Mutating a minibinder against a DUF4156 domain-containing protein

The target is a DUF4156 domain-containing protein from Candidatus Rokubacteria bacterium.

Target sequence: MTRRREAITRAATIAVLLATLATGCSEPRWTLWELRGTDATKKQSGLERQFCETLREQAERNEREVVELFARIDRQVVAAGGRPEPMTRVPITYRCRRDGERLSAQAK

Starting binder: MSSSSSSAEEFRKGYKKLFKALGPAGKELEEIFEKILESDDPRYIEAGARLLAAVAKNEKGRKPYEEFYEKHIKKFQ

Predicted complex (target, then binder):
């Protein structure tokens, strides 16, 4: 009589799975945001928190390099007797927030 | 799409000639341009566009830039 025991076991497994899904007990997911002045753009969602922070740190490091690159270009354009293009680029920042969390206009 | 080391070397000679026309300050701009060419980050590409726009408007750079564009860029349009 293993078929009834197997059916009961399968039903219990399904019930546990359904109860788990119904509780919504899952790790919070995180979104990497790119902030350009007043504009905010989702770069990637559904991230594990620590991975989001790794991507954020890498993106900010790269941004620091880009800002210096713009400054070097402008200095050398002037040294060459030219005029730099108007600077309209603001530095970009990156933030990790929980999925669904609204970005505030407040500082950090 | 077929590429050759001869074509890439000719392109490299082209932009080196362009930046040489800007005098001693052109050497740093050439180094920056090479760093940009090695990147696939859109932000570096933005910097490259800024660099070339400034060179194209420089009195020393305008004519060499037009020659560089005609020889190496226009064919991809």
């Amino acid at each position: 009589m293993t078929r009834r025991r197997e059916a009961i076991t399968r039903a219990a497994t399904i019930a546990v799975l359904l109860a788990t899904l119904a509780t919504g007990c899952s790790e919070p997911r995180w979104t990497l945001w790119e902030l350009r002045g007043t504009d905010a753009t989702k770069k990637q969602s559904g991230l594990e928190r620590q991975f989001c922070e790794t991507l954020r740190e890498q993106a900010e490091r790269n941004e620091r390099e880009v800002v210096e690159l713009f400054a070097r270009i402008d200095r050398q354009v002037v040294a060459a007797g030219g005029r730099p293009e108007p600077m309209t680029r603001v530095p970009i920042t990156y933030r990790c927030r929980r999925d669904g969390e609204r970005l505030s206009a407040q500082a950090k | 799409m077929s590429s050759s080391s001869s074509s890439a070397e000719e392109f490299r000679k082209g932009y080196k000639k362009l930046f040489k026309a800007l005098g001693p300050a052109g050497k740093e701009l050439e180094e920056i341009f090479e760093k940009i060419l090695e990147s696939d980050d859109p932000r570096y590409i933005e910097a490259g566009a800024r660099l070339l726009a400034a060179v194209a408007k420089n009195e020393k750079g305008r004519k060499p830039y037009e020659e560089f564009y005609e020889k190496h860029i226009k064919k991809f349009q």

Every structure and binding outcome here is predicted by computation, and none is measured.

Round 1. The starting binder is our template, the design to beat, and its loop residue D41 grazes the target's N62. What does the mutation D41N do? Prediction: The variant comes out far behind, so the template stays. N41 grazes the target's V66 instead, and the binder's R43 loses contact with target residues A59 and N62. The negative charge may help position that nearby arginine.

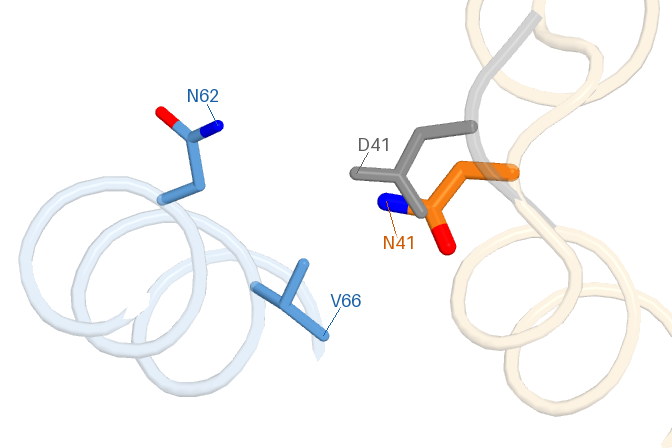
D41N, with the old side chain in gray, the new one in orange, and target residues N62 and V66 in blue. Throughout, dashed lines are the polar contacts of just the one model drawn; the text goes by what most predictions agree on, which may be fewer bonds.

Round 2. In the binder's helix 3, K57 lies against the target's E85 and forms a salt bridge with it. How does K57S fare? Prediction: It is predicted to bind much more weakly and is dropped. Short, neutral serine only brushes E85, so the lost charge pair is the likely cost.

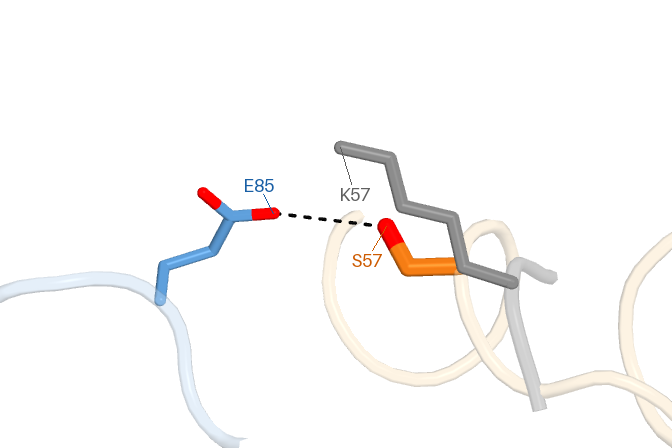
K57S beside target residue E85.

Round 3. The binder's R43 pairs with the target's E63 and hydrogen-bonds to its Y94 and A59 backbone, while binder residues A53 and K57 meet the target's E85. What about R43Y+A53D+K57N? Prediction: This falls far behind the template, and no reliable complex emerges. Removing salt bridges while placing an acid near E85 could explain it, though the effects cannot be separated.

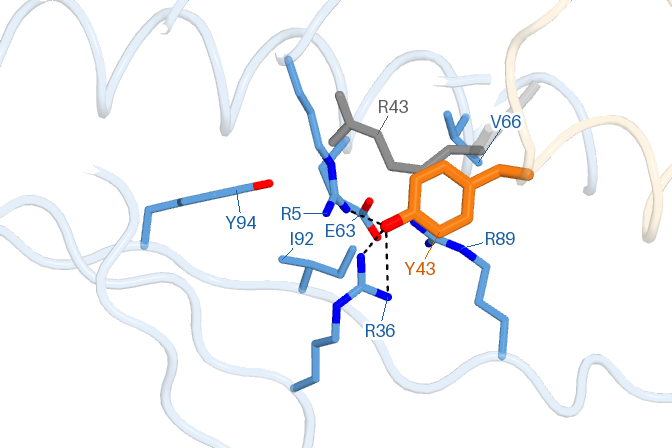
R43Y among target residues including E63, V66, R89 and Y94.

Round 4. Binder residues I32, A47 and L51 together cover a hydrophobic patch made of the target's L69, F70 and I73. What follows from I32Y+A47L+L51I? Prediction: Much weaker binding is expected, and the template stands. The binder's placement becomes uncertain. Added bulk and altered branching may spoil a close fit, but no single mutation can be blamed.

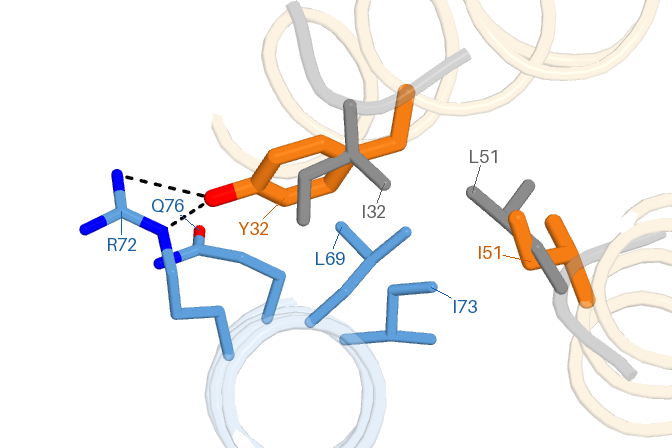
I32Y and L51I with target residues L69, R72, I73 and Q76.

Round 5. The binder's A25 touches the target's A79 and A80, its Y44 meets the target's E65, V66 and L69, and its G61 has no lasting contact. Where does A25S+Y44K+G61V land? Prediction: It lands far behind the template, without a dependable binding mode. Losing the tyrosine ring is one possible cause, and valine might also disturb helix 4.

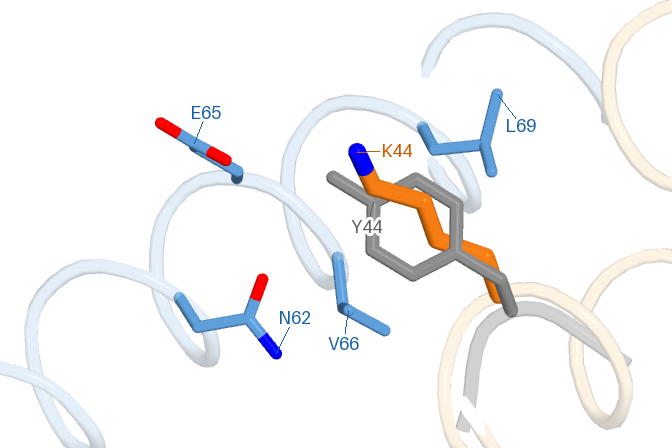
Y44K with target residues N62, E65, V66 and L69.

Round 6. Consider A25G+L51A+A53P, where the old side chains touch the target's A79 and A80, I73, and E85, respectively. How does binding respond? Prediction: It is modelled as much weaker, with no clear docking, and the set is discarded. Glycine and proline both tend to destabilize helices, and alanine offers I73 less surface, so fold and interface may both suffer.

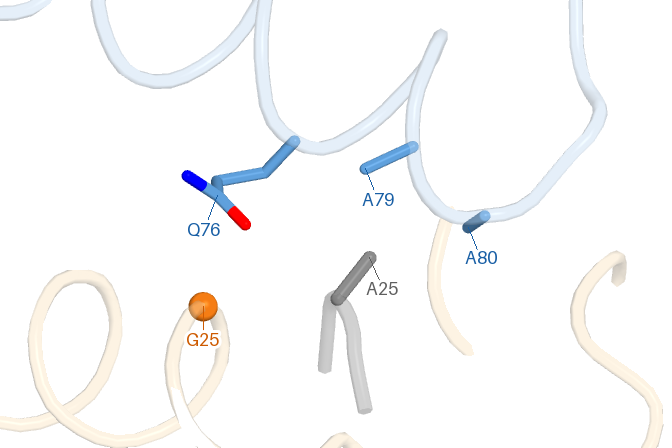
A25G near target residues Q76, A79 and A80.

Round 7. The binder's Y44 hydrogen-bonds to the target's E65 and rests against its V66 and L69. What does Y44D do alone? Prediction: The template remains far ahead, and the variant cannot be placed reliably. Aspartate probably fails to cover the hydrophobic residues while bringing a like charge toward E65.

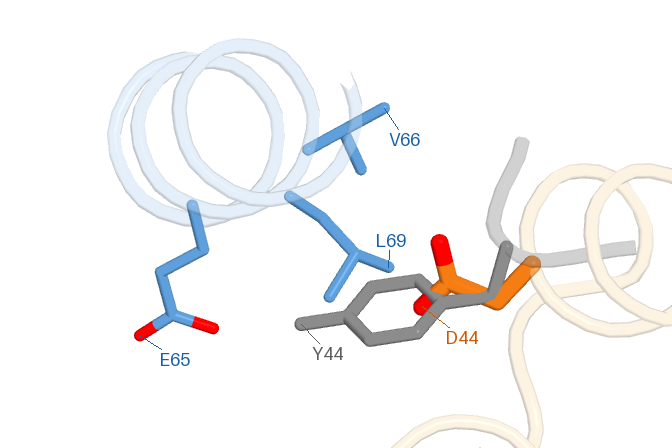
Y44D overlaid on the template's pose, with target residues E65, V66 and L69.

Round 8. The binder's R50 forms a salt bridge with the target's D74, lies against its F70, E85 and M87, and hydrogen-bonds to its backbone at E85 and P86. How does R50Y compare? Prediction: It is predicted to bind more tightly and becomes the template. Y50 hydrogen-bonds to D74, keeps the E85 backbone bond and adds packing against the target's I73 and D74. A ring tipped with a hydroxyl seems to suit this partly hydrophobic, partly polar site.

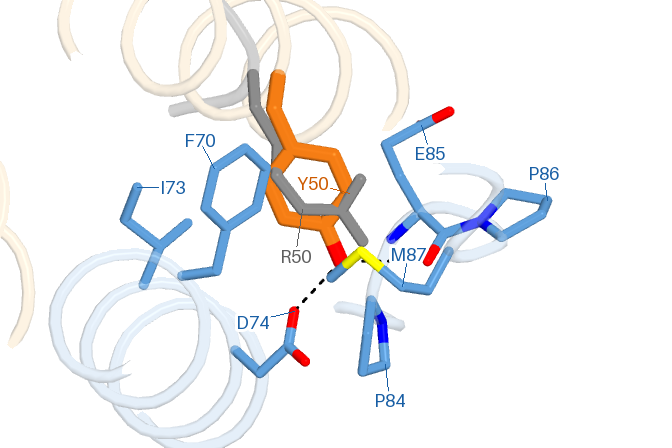
R50Y among target residues including F70, I73, D74 and E85.

Round 9. The binder's E46 forms salt bridges with the target's R36 and R89. What comes of E46A? Prediction: The variant trails far behind and is set aside, its position on the target unresolved. Alanine cannot pair with either arginine, which suggests that the acid is an important anchor.

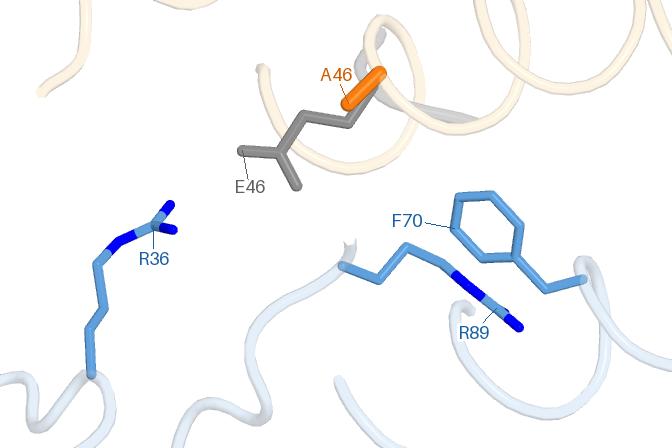
E46A with target residues R36, F70 and R89.

Round 10. The binder's A47 sits against the target's F70. What should we expect from A47E? Prediction: Computed binding is much weaker, with no trustworthy complex, so alanine stays. Glutamate would probably push a longer, charged side chain into a tight hydrophobic space.

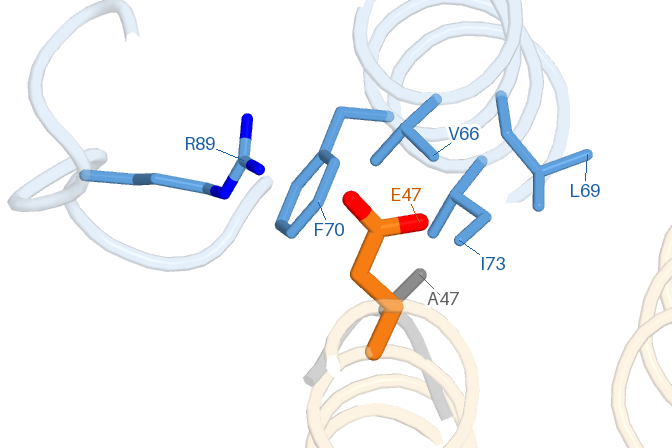
A47E overlaid on the template's pose, with target residues including V66, L69, F70 and I73.

Round 11. The binder's L51 leans on the target's I73. How does L51V turn out? Prediction: It comes out far behind, and leucine is kept. Valine still touches I73, and the only contact lost is a like-charge approach between the binder's R43 and the target's R89. The contacts do not explain this result.

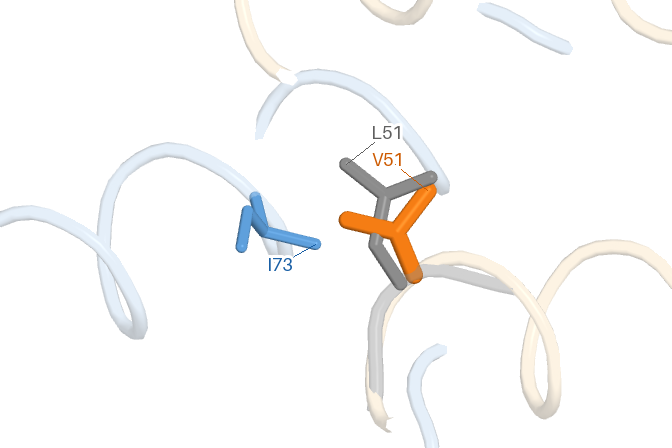
L51V beside target residue I73.

Round 12. Binder residues E28 and R43 form salt bridges with the target's R72 and E63, respectively, while the binder's K60 skims the target's A80. What does E28V+R43Y+K60E bring? Prediction: The variant is expected to bind much more weakly than the template, and its docking is uncertain. Losing both charge pairs is a plausible cause, though neither loss is tested alone.

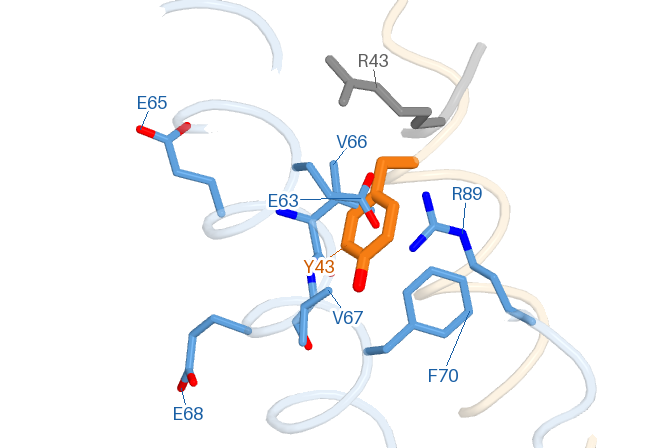
R43Y overlaid on the template's pose, with target residues including E63, V66 and R89.

Round 13. Return to the binder's L51, which contacts the target's I73. What happens with L51Y? Prediction: The design finishes far behind the template and has no convincing placement. Since smaller valine and larger tyrosine both lose, this position may need leucine's particular shape, either for the interface or for the binder's own fold.

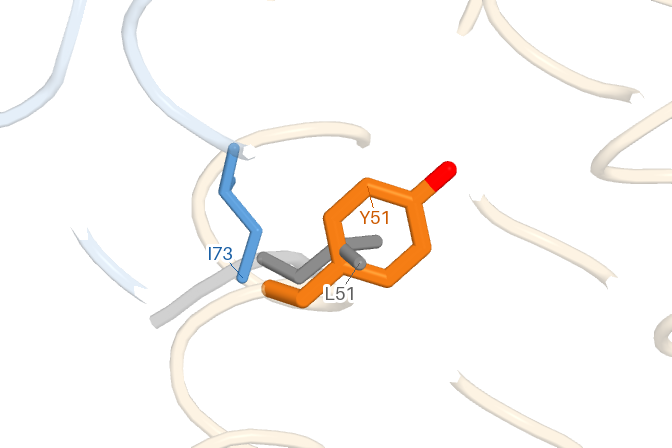
L51Y beside target residue I73.

Round 14. The binder's L29 touches the target's I73 and Q76, its E46 pairs with the target's R36 and R89, and its A53 meets the target's E85. How does L29I+E46K+A53G do? Prediction: Much weaker binding is predicted, with no settled complex, and the template holds. Lysine facing arginines is a likely liability, consistent with round 9, but the other mutations may contribute.

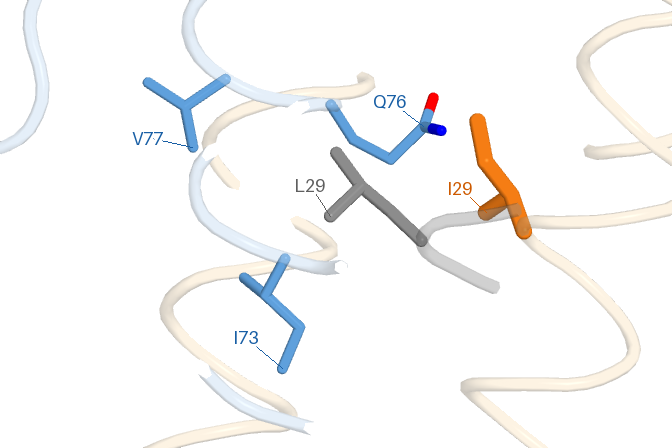
L29I with target residues I73, Q76 and V77.

Round 15. The binder's A25 touches the target's A79 and A80, its Y50 fills the site around the target's I73 and D74, and its K57 pairs with the target's E85. What about A25S+Y50R+K57R? Prediction: The combination falls far behind and is dropped. S25 adds a hydrogen bond to the A79 backbone and R57 keeps the salt bridge, but R50 lacks tyrosine's contacts with I73 and D74. Undoing round 8 probably accounts for part of the loss.

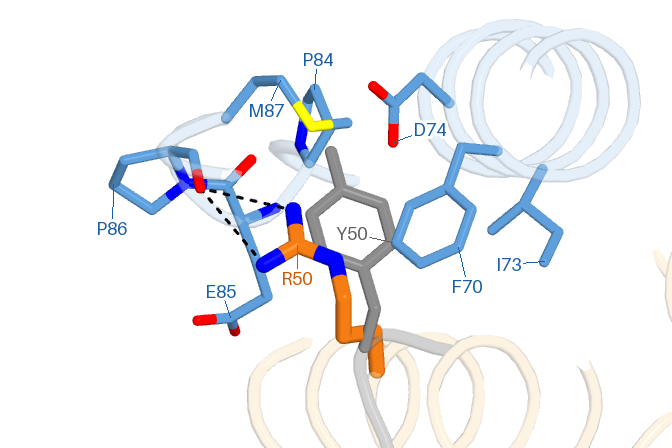
Y50R among target residues including F70, I73, D74 and E85.

Round 16. The binder's L29 touches the target's I73 and Q76, its I36 touches the target's L69, and its I45 has no consistent partner on the target. Where does L29Y+I36V+I45L stand? Prediction: It comes out ahead and becomes the template. Y29 keeps only Q76, neither V36 nor L45 steadily touches the target, and the binder's A25 loses its contacts. The gains lie elsewhere: binder residues E31, K35 and D41 add, respectively, a salt bridge to the target's R72, packing against its L69 and a hydrogen bond to its N62. The helices may settle differently, but no single mutation can take the credit.

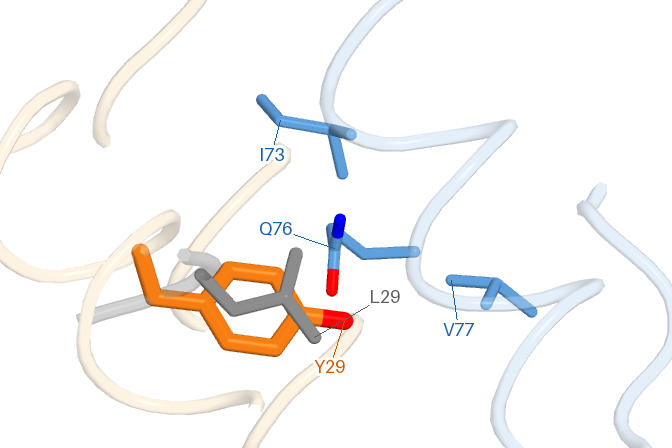
L29Y with target residues I73, Q76 and V77.

Round 17. The binder's R43 engages target residues including E63 and Y94, its Y44 covers the target's N62, E65, V66 and L69, and its N58 grazes the target's A80. What follows from R43D+Y44V+N58Q? Prediction: Modelled binding is much weaker, so the template stays. The binder shifts, D43 and V44 make no lasting contact, and Q58 merely brushes the target's R89. Removing neighboring anchors together probably loosens this end of helix 3.

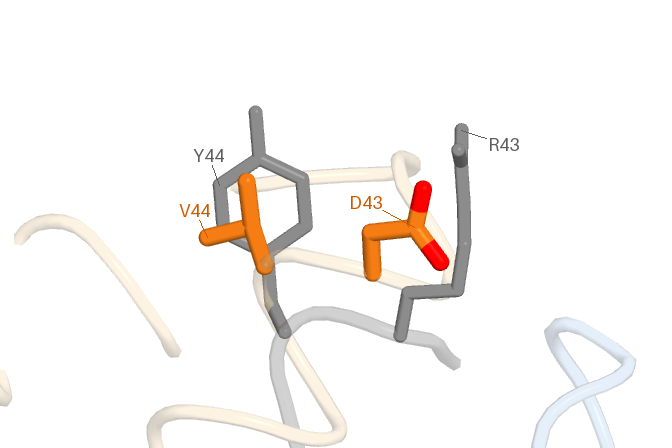
R43D and Y44V, with the old binder overlaid on the new pose and no target residue near enough to draw.

Round 18. Binder residues E28 and E31 both pair with the target's R72, while the binder's Y50 hydrogen-bonds to the target's D74 and E85 backbone. How does E28Q+E31L+Y50W compare? Prediction: It ends up far behind the template, with no reliable placement. The acids facing R72 are gone, and tryptophan is bulkier than tyrosine and lacks its hydroxyl. Any of these changes could contribute.

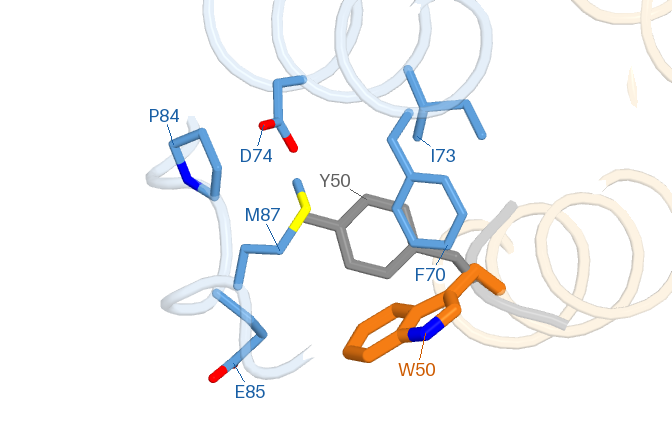
Y50W overlaid on the template's pose, with target residues including F70, I73, D74 and E85.

The best design in the predictions is the template from round 16, which carries L29Y+I36V+I45L+R50Y. It is predicted to bind more tightly than the starting binder, and its interface is modelled with confidence.

Final binder: MSSSSSSAEEFRKGYKKLFKALGPAGKEYEEIFEKVLESDDPRYLEAGAYLLAAVAKNEKGRKPYEEFYEKHIKKFQ

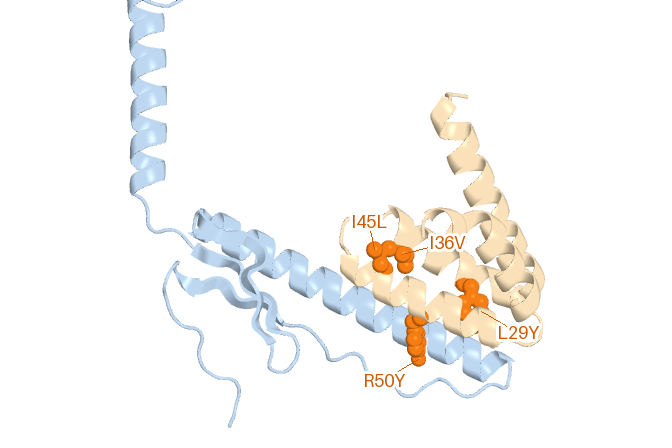
The whole final complex, with the target in pale blue, the binder in pale orange and the side chains that differ from the start as orange spheres.

So what does this target want from a binder? The predictions favor a closely fitted hydrophobic center over the target's V66, L69, F70 and I73, supplied by binder residues I32, Y44, a small A47, Y50 and L51. Tyrosine appears to suit positions 44 and 50 because it covers hydrophobic surface while hydrogen-bonding to a target acid, E65 or D74.

Around that center, they favor complementary charges: binder acids at 28 and 31 for the target's R72, an acid at 46 for its R36 and R89, arginine at 43 for its E63, and a positive side chain at 57 for its E85. Single mutations support this at 46 and 57, while the rest is inferred from contacts and combined mutations. They also favor keeping the binder's D41 and adopting L29Y+I36V+I45L as a set. The changes they disfavor are removing those charge pairs, putting an acid at binder position 44 or 47, and making L51 either smaller or larger.